Designing a minibinder against a photolyase domain

The target is the photolyase/cryptochrome alpha/beta domain of deoxyribodipyrimidine photo-lyase from Buchnera aphidicola subsp. Baizongia pistaciae.

Target sequence: NVNLMWFRNDLRLSDNSALHFSCRNNASTVLALFIATPKQWERHCLAPKKKMLIYKNIVALKKKITELGIIFYYYESTDYLESTNYIIEFCKIHKVTSIFFNLEYEFYERQRDKIIKKKLKKNNIIINCFHDSVL

Starting binder: MEERKEEIRRRLLEAARKSGVEISEEDLEILVDYYAERGLMPPAESASVDFLYIDEEDDSEEAKRARRAQARLLKKAGQARFERLERLVEQ

Structure prediction before any mutation:
């Protein structure tokens, strides 16, 4: 069994429901993935300081998560369509059986997640979604 | 046949270059042979090593070698992406 922790805006080890459950003892392997969409961030007027903060958080997280024995993958995607395609191919290549992520509540992210959930189910990947503590 | 292998090789090298990785000659030939023998062609546009197709239902030794070569490329690409990001945050 291969568990995938899909990080989105929850780039932290503490108070992370999806991360916690992805690491439970039924998994033989835990992988982590973050997909950046910098051009989409720019289209939505993300401040340059916030963009840099995201990058710094990714770098810091990679160091910490590697200490846990989790391989952390990073990809830069042009948009949510490519992100969706990437996740499906990633799961096929790495034989992911279950994916874990914290729910997001904004419109575009919910639409992205709806499409991804449909494709994941089509590929027999178990989906585990969580309401994170910042709800 | 040889022209097809050369095109496959060119596309694999382009995908590796765009992903910031160098592909070993051994891994390159493993992937070229896999694609050529199966009549496949790597994507031409917007290529990334992450989108290279290898049939997951194929239990042949050739497919297993190709998947291992792909896994090595993906690991190298992931490292290259983090190295680029580390340089960016350090300015």
């Amino acid at each position: 069994n291969v568990n995938l922790m899909w990080f989105r805006n929850d780039l932290r080890l503490s108070d992370n429901s999806a991360l916690h459950f992805s690491c439970r003892n039924n998994a033989s392997t835990v992988l982590a993935l973050f997909i950046a969409t910098p051009k989409q961030w720019e289209r939505h007027c993300l401040a340059p300081k916030k963009k840099m903060l995201i990058y710094k958080n990714i770098v810091a997280l990679k160091k910490k998560i590697t200490e846990l024995g989790i391989i952390f993958y990073y990809y830069e995607s042009t948009d949510y369509l490519e992100s969706t395609n990437y996740i499906i191919e990633f799961c096929k290549i790495h034989k992911v059986t279950s994916i874990f992520f914290n729910l997001e509540y904004e419109f575009y992210e919910r639409q992205r997640d709806k499409i991804i959930k449909k494709k994941l189910k089509k590929n027999n990947i178990i989906i585990n979604c969580f309401h994170d503590s910042v709800l | 046949m040889e022209e097809r292998k050369e095109e496959i090789r060119r596309r694999l090298l382009e995908a590796a270059r765009k992903s910031g990785v160098e592909i070993s000659e051994e891994d390159l030939e493993i992937l070229v042979d896999y694609y050529a023998e199966r009549g496949l062609m790597p994507p031409a546009e917007s290529a990334s090593v992450d989108f290279l197709y290898i049939d997951e239902e194929d239990d042949s030794e050739e497919a297993k070698r190709a998947r291992r070569a792909q896994a090595r490329l993906l690991k190298k690409a992931g490292q290259a992406r983090f190295e680029r990001l580390e340089r960016l945050v350090e300015q």

All structures and binding outcomes here are computed predictions, not measurements.

What happens with Phe82Trp, where the binder's third helix rests a phenylalanine against target Lys62, Phe72, Tyr73 and Tyr74? Predicted binding is much stronger, and this design becomes the reference, the best so far and the base for further edits. Tryptophan keeps those neighbours, reaches target Ile58 and hydrogen-bonds to the backbone of target Phe72. Its larger ring and NH donor probably both help.

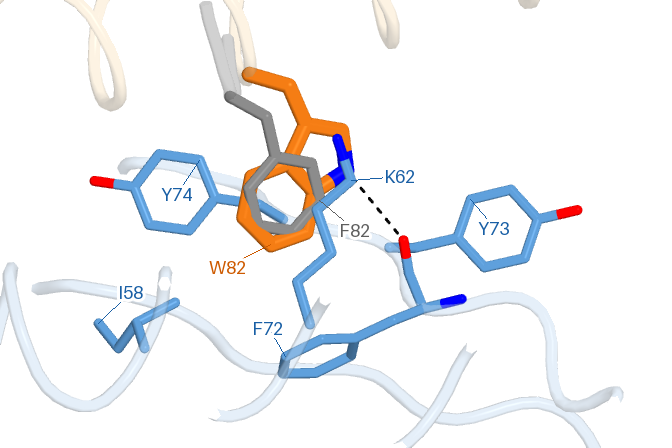
Phe82Trp beside target Ile58, Lys62, Phe72, Tyr73 and Tyr74, with the old side chain gray, the new one orange and target residues blue. These views use one predicted model apiece and draw its polar contacts as dashes; some don't hold up in repeat predictions, and the text doesn't count them.

How about Phe51Arg + Leu85Ile? The binder's loop residue Phe51 lies against target Asn85, Tyr86 and Glu89, and its third-helix Leu85 against target Tyr55, Ile58, Val59 and Tyr74. The modelled interaction gets much weaker, so the reference stays. Isoleucine keeps the same partners, and arginine forms salt bridges with target Glu82 and Glu89. These may not repay the loss of an aromatic ring, or the branched isoleucine may fit less well.

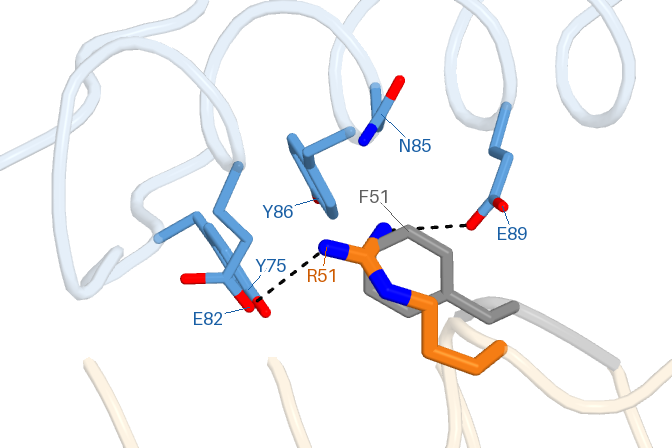
Phe51Arg near target Tyr75, Glu82, Asn85, Tyr86 and Glu89.

What follows from Glu14Gln + Leu74Phe + Arg81His? In the binder's first helix, Glu14 has no lasting target contact; in its third, Leu74 touches target Ile93, while Arg81 meets target Tyr74 and Tyr75 and hydrogen-bonds to the former's backbone. Predicted binding is stronger, and all three edits are kept. Histidine stays against both tyrosines without that bond, and phenylalanine spreads across target Tyr86, Glu89, Phe90 and Ile93. Covering this largely hydrophobic patch plausibly helps, though no edit is isolated.

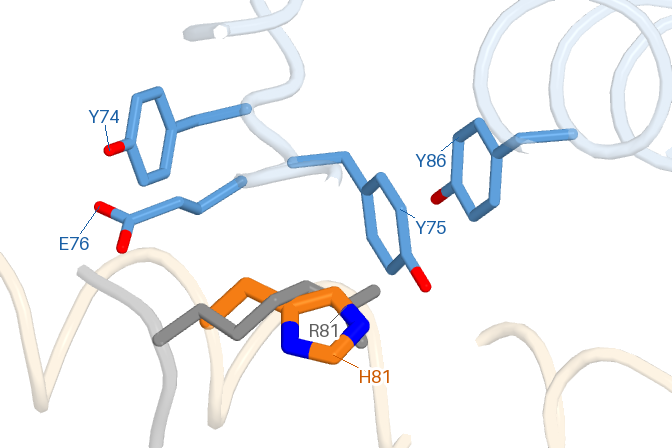
Arg81His with target Tyr74, Tyr75, Glu76 and Tyr86.

Where does Phe51Ala + Gln70Val + Ala71Gly lead? Binder Phe51 now meets target Tyr75, Glu82, Asn85 and Tyr86. Third-helix Gln70 and Ala71 touch target Ile93, and the glutamine hydrogen-bonds to target Glu89. By the model, this design is far less likely to bind, and it is dropped. The binder shifts, with all three new residues making little or no contact. Lost packing, the missing bond and glycine's tendency to loosen helices could each contribute.

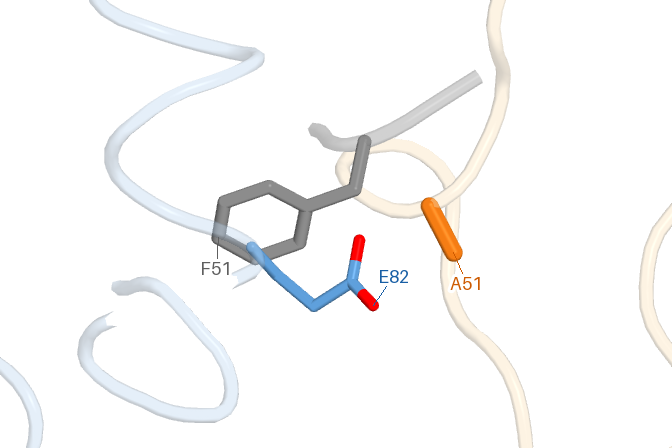
Phe51Ala near target Glu82, with the old binder laid onto the new pose.

What of Phe74Leu + Trp82Phe, which changes the binder rings lying on the target's Tyr86–Ile93 patch and beside its Phe72? Predicted binding is much weaker, and the reference stands. The binder cannot be placed reliably, so its contacts offer no explanation, though both edits undo parts of earlier gains.

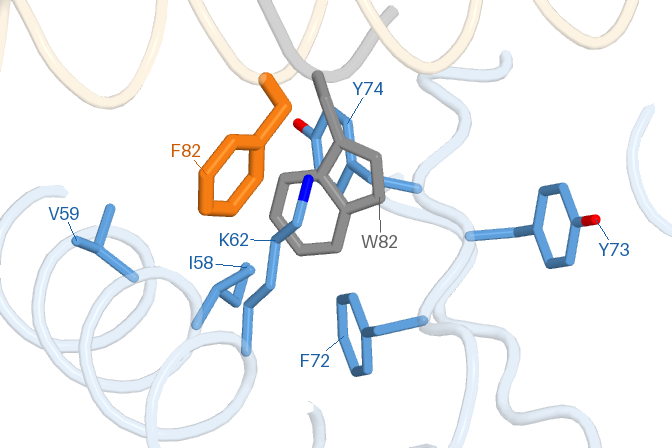
Trp82Phe among target Ile58, Val59, Lys62, Phe72, Tyr73 and Tyr74.

And Phe74Leu + His81Arg + Trp82Phe, which also replaces the histidine against target Tyr74 and Tyr75? This too is set aside, its modelled interaction far weaker than the reference's. Arginine keeps both tyrosines, but leucine reaches only target Ile93, and phenylalanine loses target Ile58 and the backbone bond to target Phe72. The smaller side chains seem to underfill their sites.

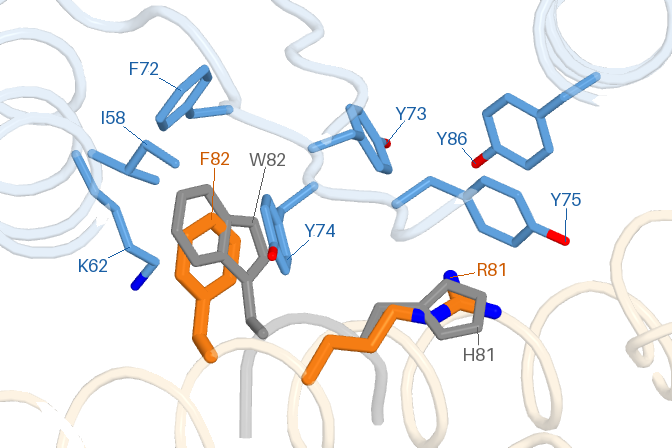
Trp82Phe and His81Arg near target Ile58, Lys62, Phe72, Tyr74 and Tyr75.

How does Asp50His + Phe74Lys + Glu86Val fare? The binder's loop Asp50 touches target Tyr86, its Phe74 covers the adjoining patch, and its third-helix Glu86 meets target Val59 and pairs with target Lys62. The model finds binding much less likely, and nothing is kept. No trustworthy pose emerges; a charge on a hydrophobic patch and a lost salt bridge are only possible causes.

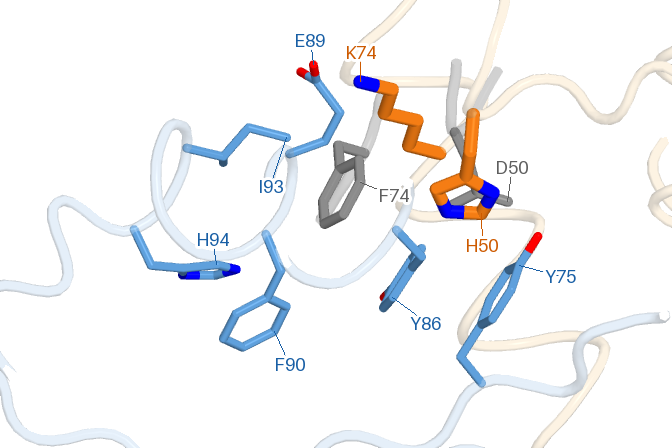
Phe74Lys and Asp50His near target Tyr75, Tyr86, Glu89, Phe90 and Ile93.

What would Phe51Ser + His81Phe + Val89Trp do? The binder's Phe51 sits by target Tyr86, its His81 by target Tyr74 and Tyr75, and its Val89, near the third helix's end, against target Tyr55, Lys56 and Val59. Predicted binding is far weaker, leaving the reference in place. The pose is too uncertain to show whether losing the loop's ring or adding bulk to the helix is responsible.

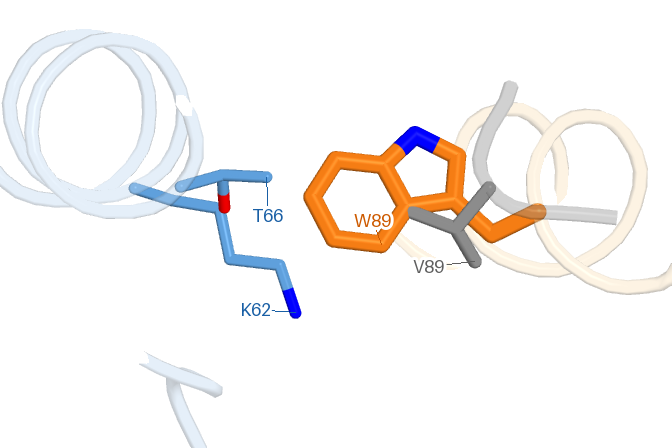
Val89Trp with target Lys62 and Thr66, the old binder laid onto the new pose.

What about Phe51Ser + Trp82Phe, changing the binder's loop ring by target Tyr86 and its tryptophan bonded to target Phe72? The modelled interaction gets much weaker, and neither edit is retained. Serine finds no steady partner, and phenylalanine touches just target Val59, Lys62 and Tyr74, without the hydrogen bond. Reduced aromatic packing at either site could explain it.

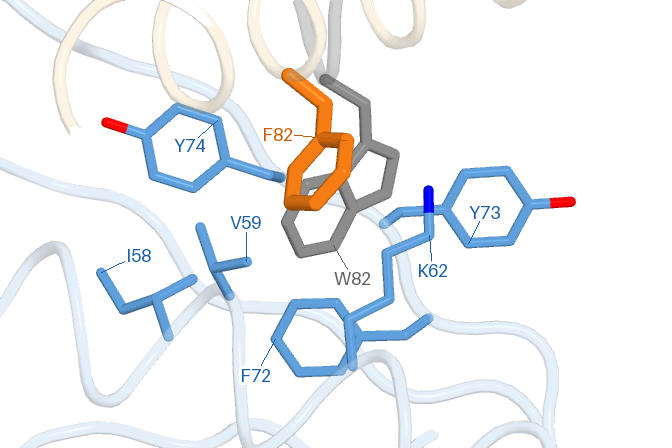
Trp82Phe beside target Ile58, Val59, Lys62, Phe72, Tyr73 and Tyr74.

How does the loop respond to Ser48Gly + Asp50Gly, given that binder Ser48 has no steady target partner and binder Asp50 leans on target Tyr86? Predicted binding is stronger, making this the reference. The backbone of binder Gly48 hydrogen-bonds to target Glu82, and that of binder Gly50 to target Tyr75, Glu82, Asn85 and Tyr86, while binder Phe51 gives up most of its packing. Glycine probably lets the backbone settle closer, and removing an acid near target Glu82 may help.

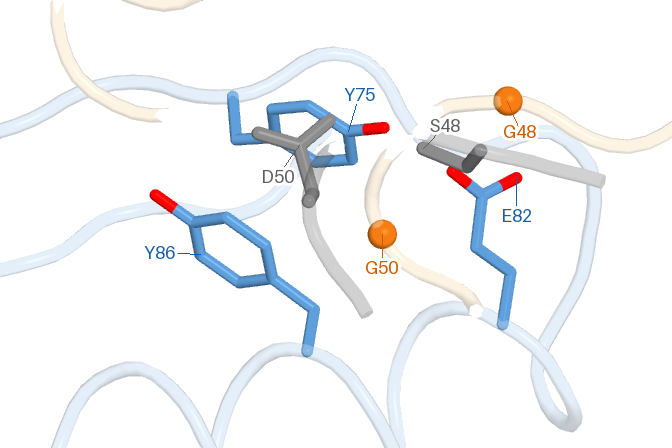
Asp50Gly and Ser48Gly with target Tyr75, Glu82 and Tyr86, the old binder laid onto the new pose.

What comes of Lys18Arg + Gly78His, where the binder's first-helix Lys18 grazes target Thr78 and its third-helix Gly78 grazes target Tyr74? Predicted binding is about the same, so the reference holds. Arginine makes no lasting contact, while histidine nestles among target Tyr73, Tyr75, Tyr86 and Phe90, hydrogen-bonding to Tyr86. The contacts do not explain the lack of gain.

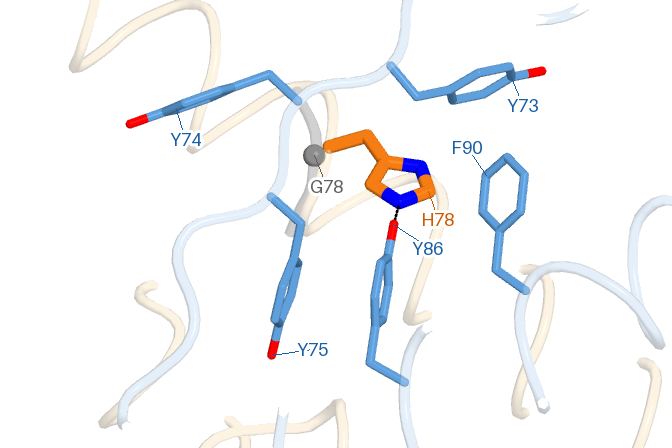
Gly78His among target Tyr73, Tyr74, Tyr75, Tyr86 and Phe90.

And Lys18Arg alone, at that glancing contact with target Thr78? The modelled interaction is essentially unchanged, and the edit is not kept. Arginine now lies against the threonine but near the like charge of target Lys39, effects that may cancel. By inference, Gly78His is roughly neutral too.

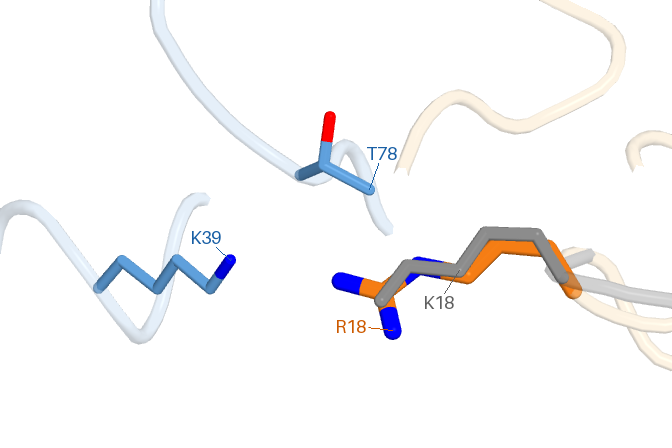
Lys18Arg near target Lys39 and Thr78.

What should we expect of Ser19Asp + Gly78His + Val89Ala? The binder's first-helix Ser19 hydrogen-bonds to target Tyr75, its Gly78 skims target Tyr74, and its Val89 meets target Tyr55, Lys56 and Val59. By the model, the design is much less likely to bind, and it is discarded. In a shifted pose, aspartate has no steady partner, histidine touches only target Tyr73, alanine loses target Val59, and some loop hydrogen bonds disappear. A looser hold at the helix end is one possible cause.

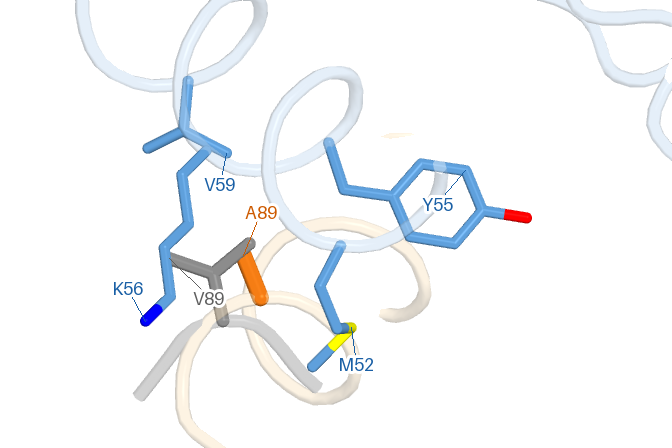
Val89Ala with target Met52, Tyr55, Lys56 and Val59.

Which way does Arg67Asn go? This third-helix arginine forms a salt bridge with target Glu89 but also lies against the positive target Lys92. Predicted binding is weaker, so arginine stays. Asparagine merely brushes target Ile93, and the loop loses backbone bonds to target Glu82 and Glu89. The salt bridge apparently outweighs the repulsion, and may steady the loop.

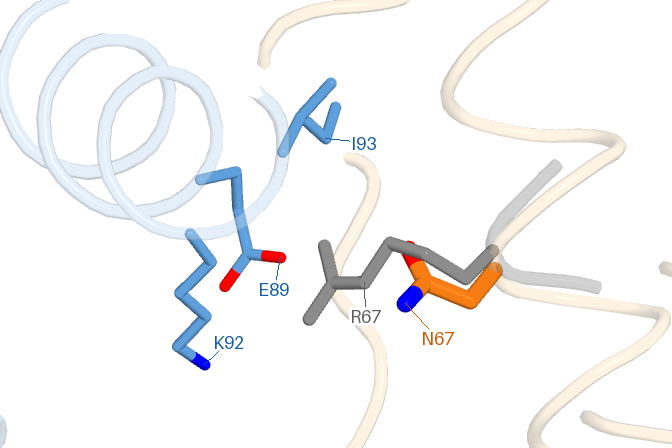
Arg67Asn beside target Glu89, Lys92 and Ile93.

What does Ser19Asp + Ser46Gly + Glu56Ser bring? Binder Ser19 bonds to target Tyr75; in the binder's loop, Ser46 has no lasting contact and Glu56 touches target Lys92. The modelled interaction gets stronger, and the edits are kept. Aspartate bonds to and rests against target Tyr75 despite the nearby target Glu82, glycine's backbone bonds to target Thr78, and serine retains the lysine contact. Loop freedom may again help, but the contributions cannot be separated.

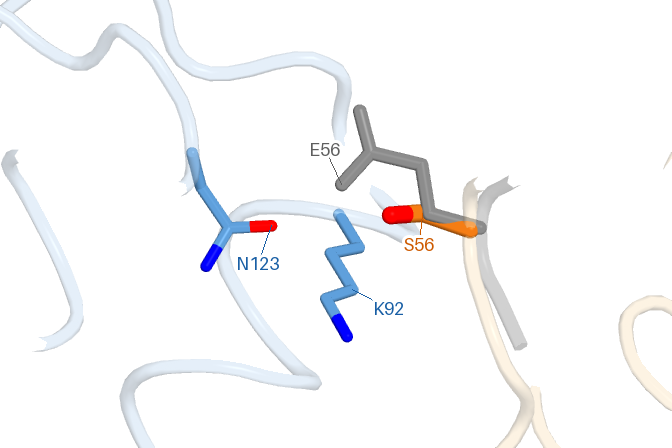
Glu56Ser near target Lys92 and Asn123.

This last design is the best overall, with much stronger predicted binding than the start. It carries Glu14Gln + Ser19Asp + Ser46Gly + Ser48Gly + Asp50Gly + Glu56Ser + Leu74Phe + Arg81His + Phe82Trp.

Final binder: MEERKEEIRRRLLQAARKDGVEISEEDLEILVDYYAERGLMPPAEGAGVGFLYIDSEDDSEEAKRARRAQARLFKKAGQAHWERLERLVEQ

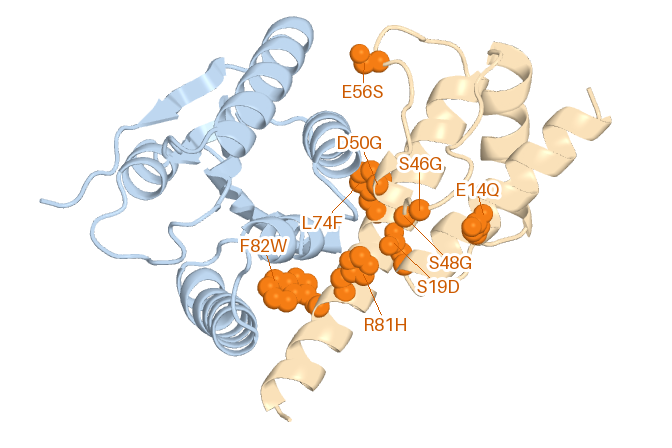
The final complex, with the target pale blue, the binder pale orange and side chains that differ from the start as orange spheres.

So what does this target want? The predictions favor tryptophan at binder position 82, the clearest single gain, offering a broad ring and a bond to the backbone of target Phe72. On the same helix they favor arginine at 67, paired with target Glu89, and, from combined edits only, phenylalanine at 74, histidine at 81, leucine at 85 and valine at 89 against largely hydrophobic surfaces. In the binder's loop they favor glycines at 46, 48 and 50, whose backbone can bond to target Tyr75, Thr78, Glu82 and Asn85.

The predictions argue against shrinking binder positions 82 or 67 and, less directly, against a charge at 74, a much larger or smaller residue at 89, or losing the ring at 51, although that is tested only before the loop gains its glycines. Extra contacts, as with histidine at binder position 78, do not by themselves make predicted binding stronger.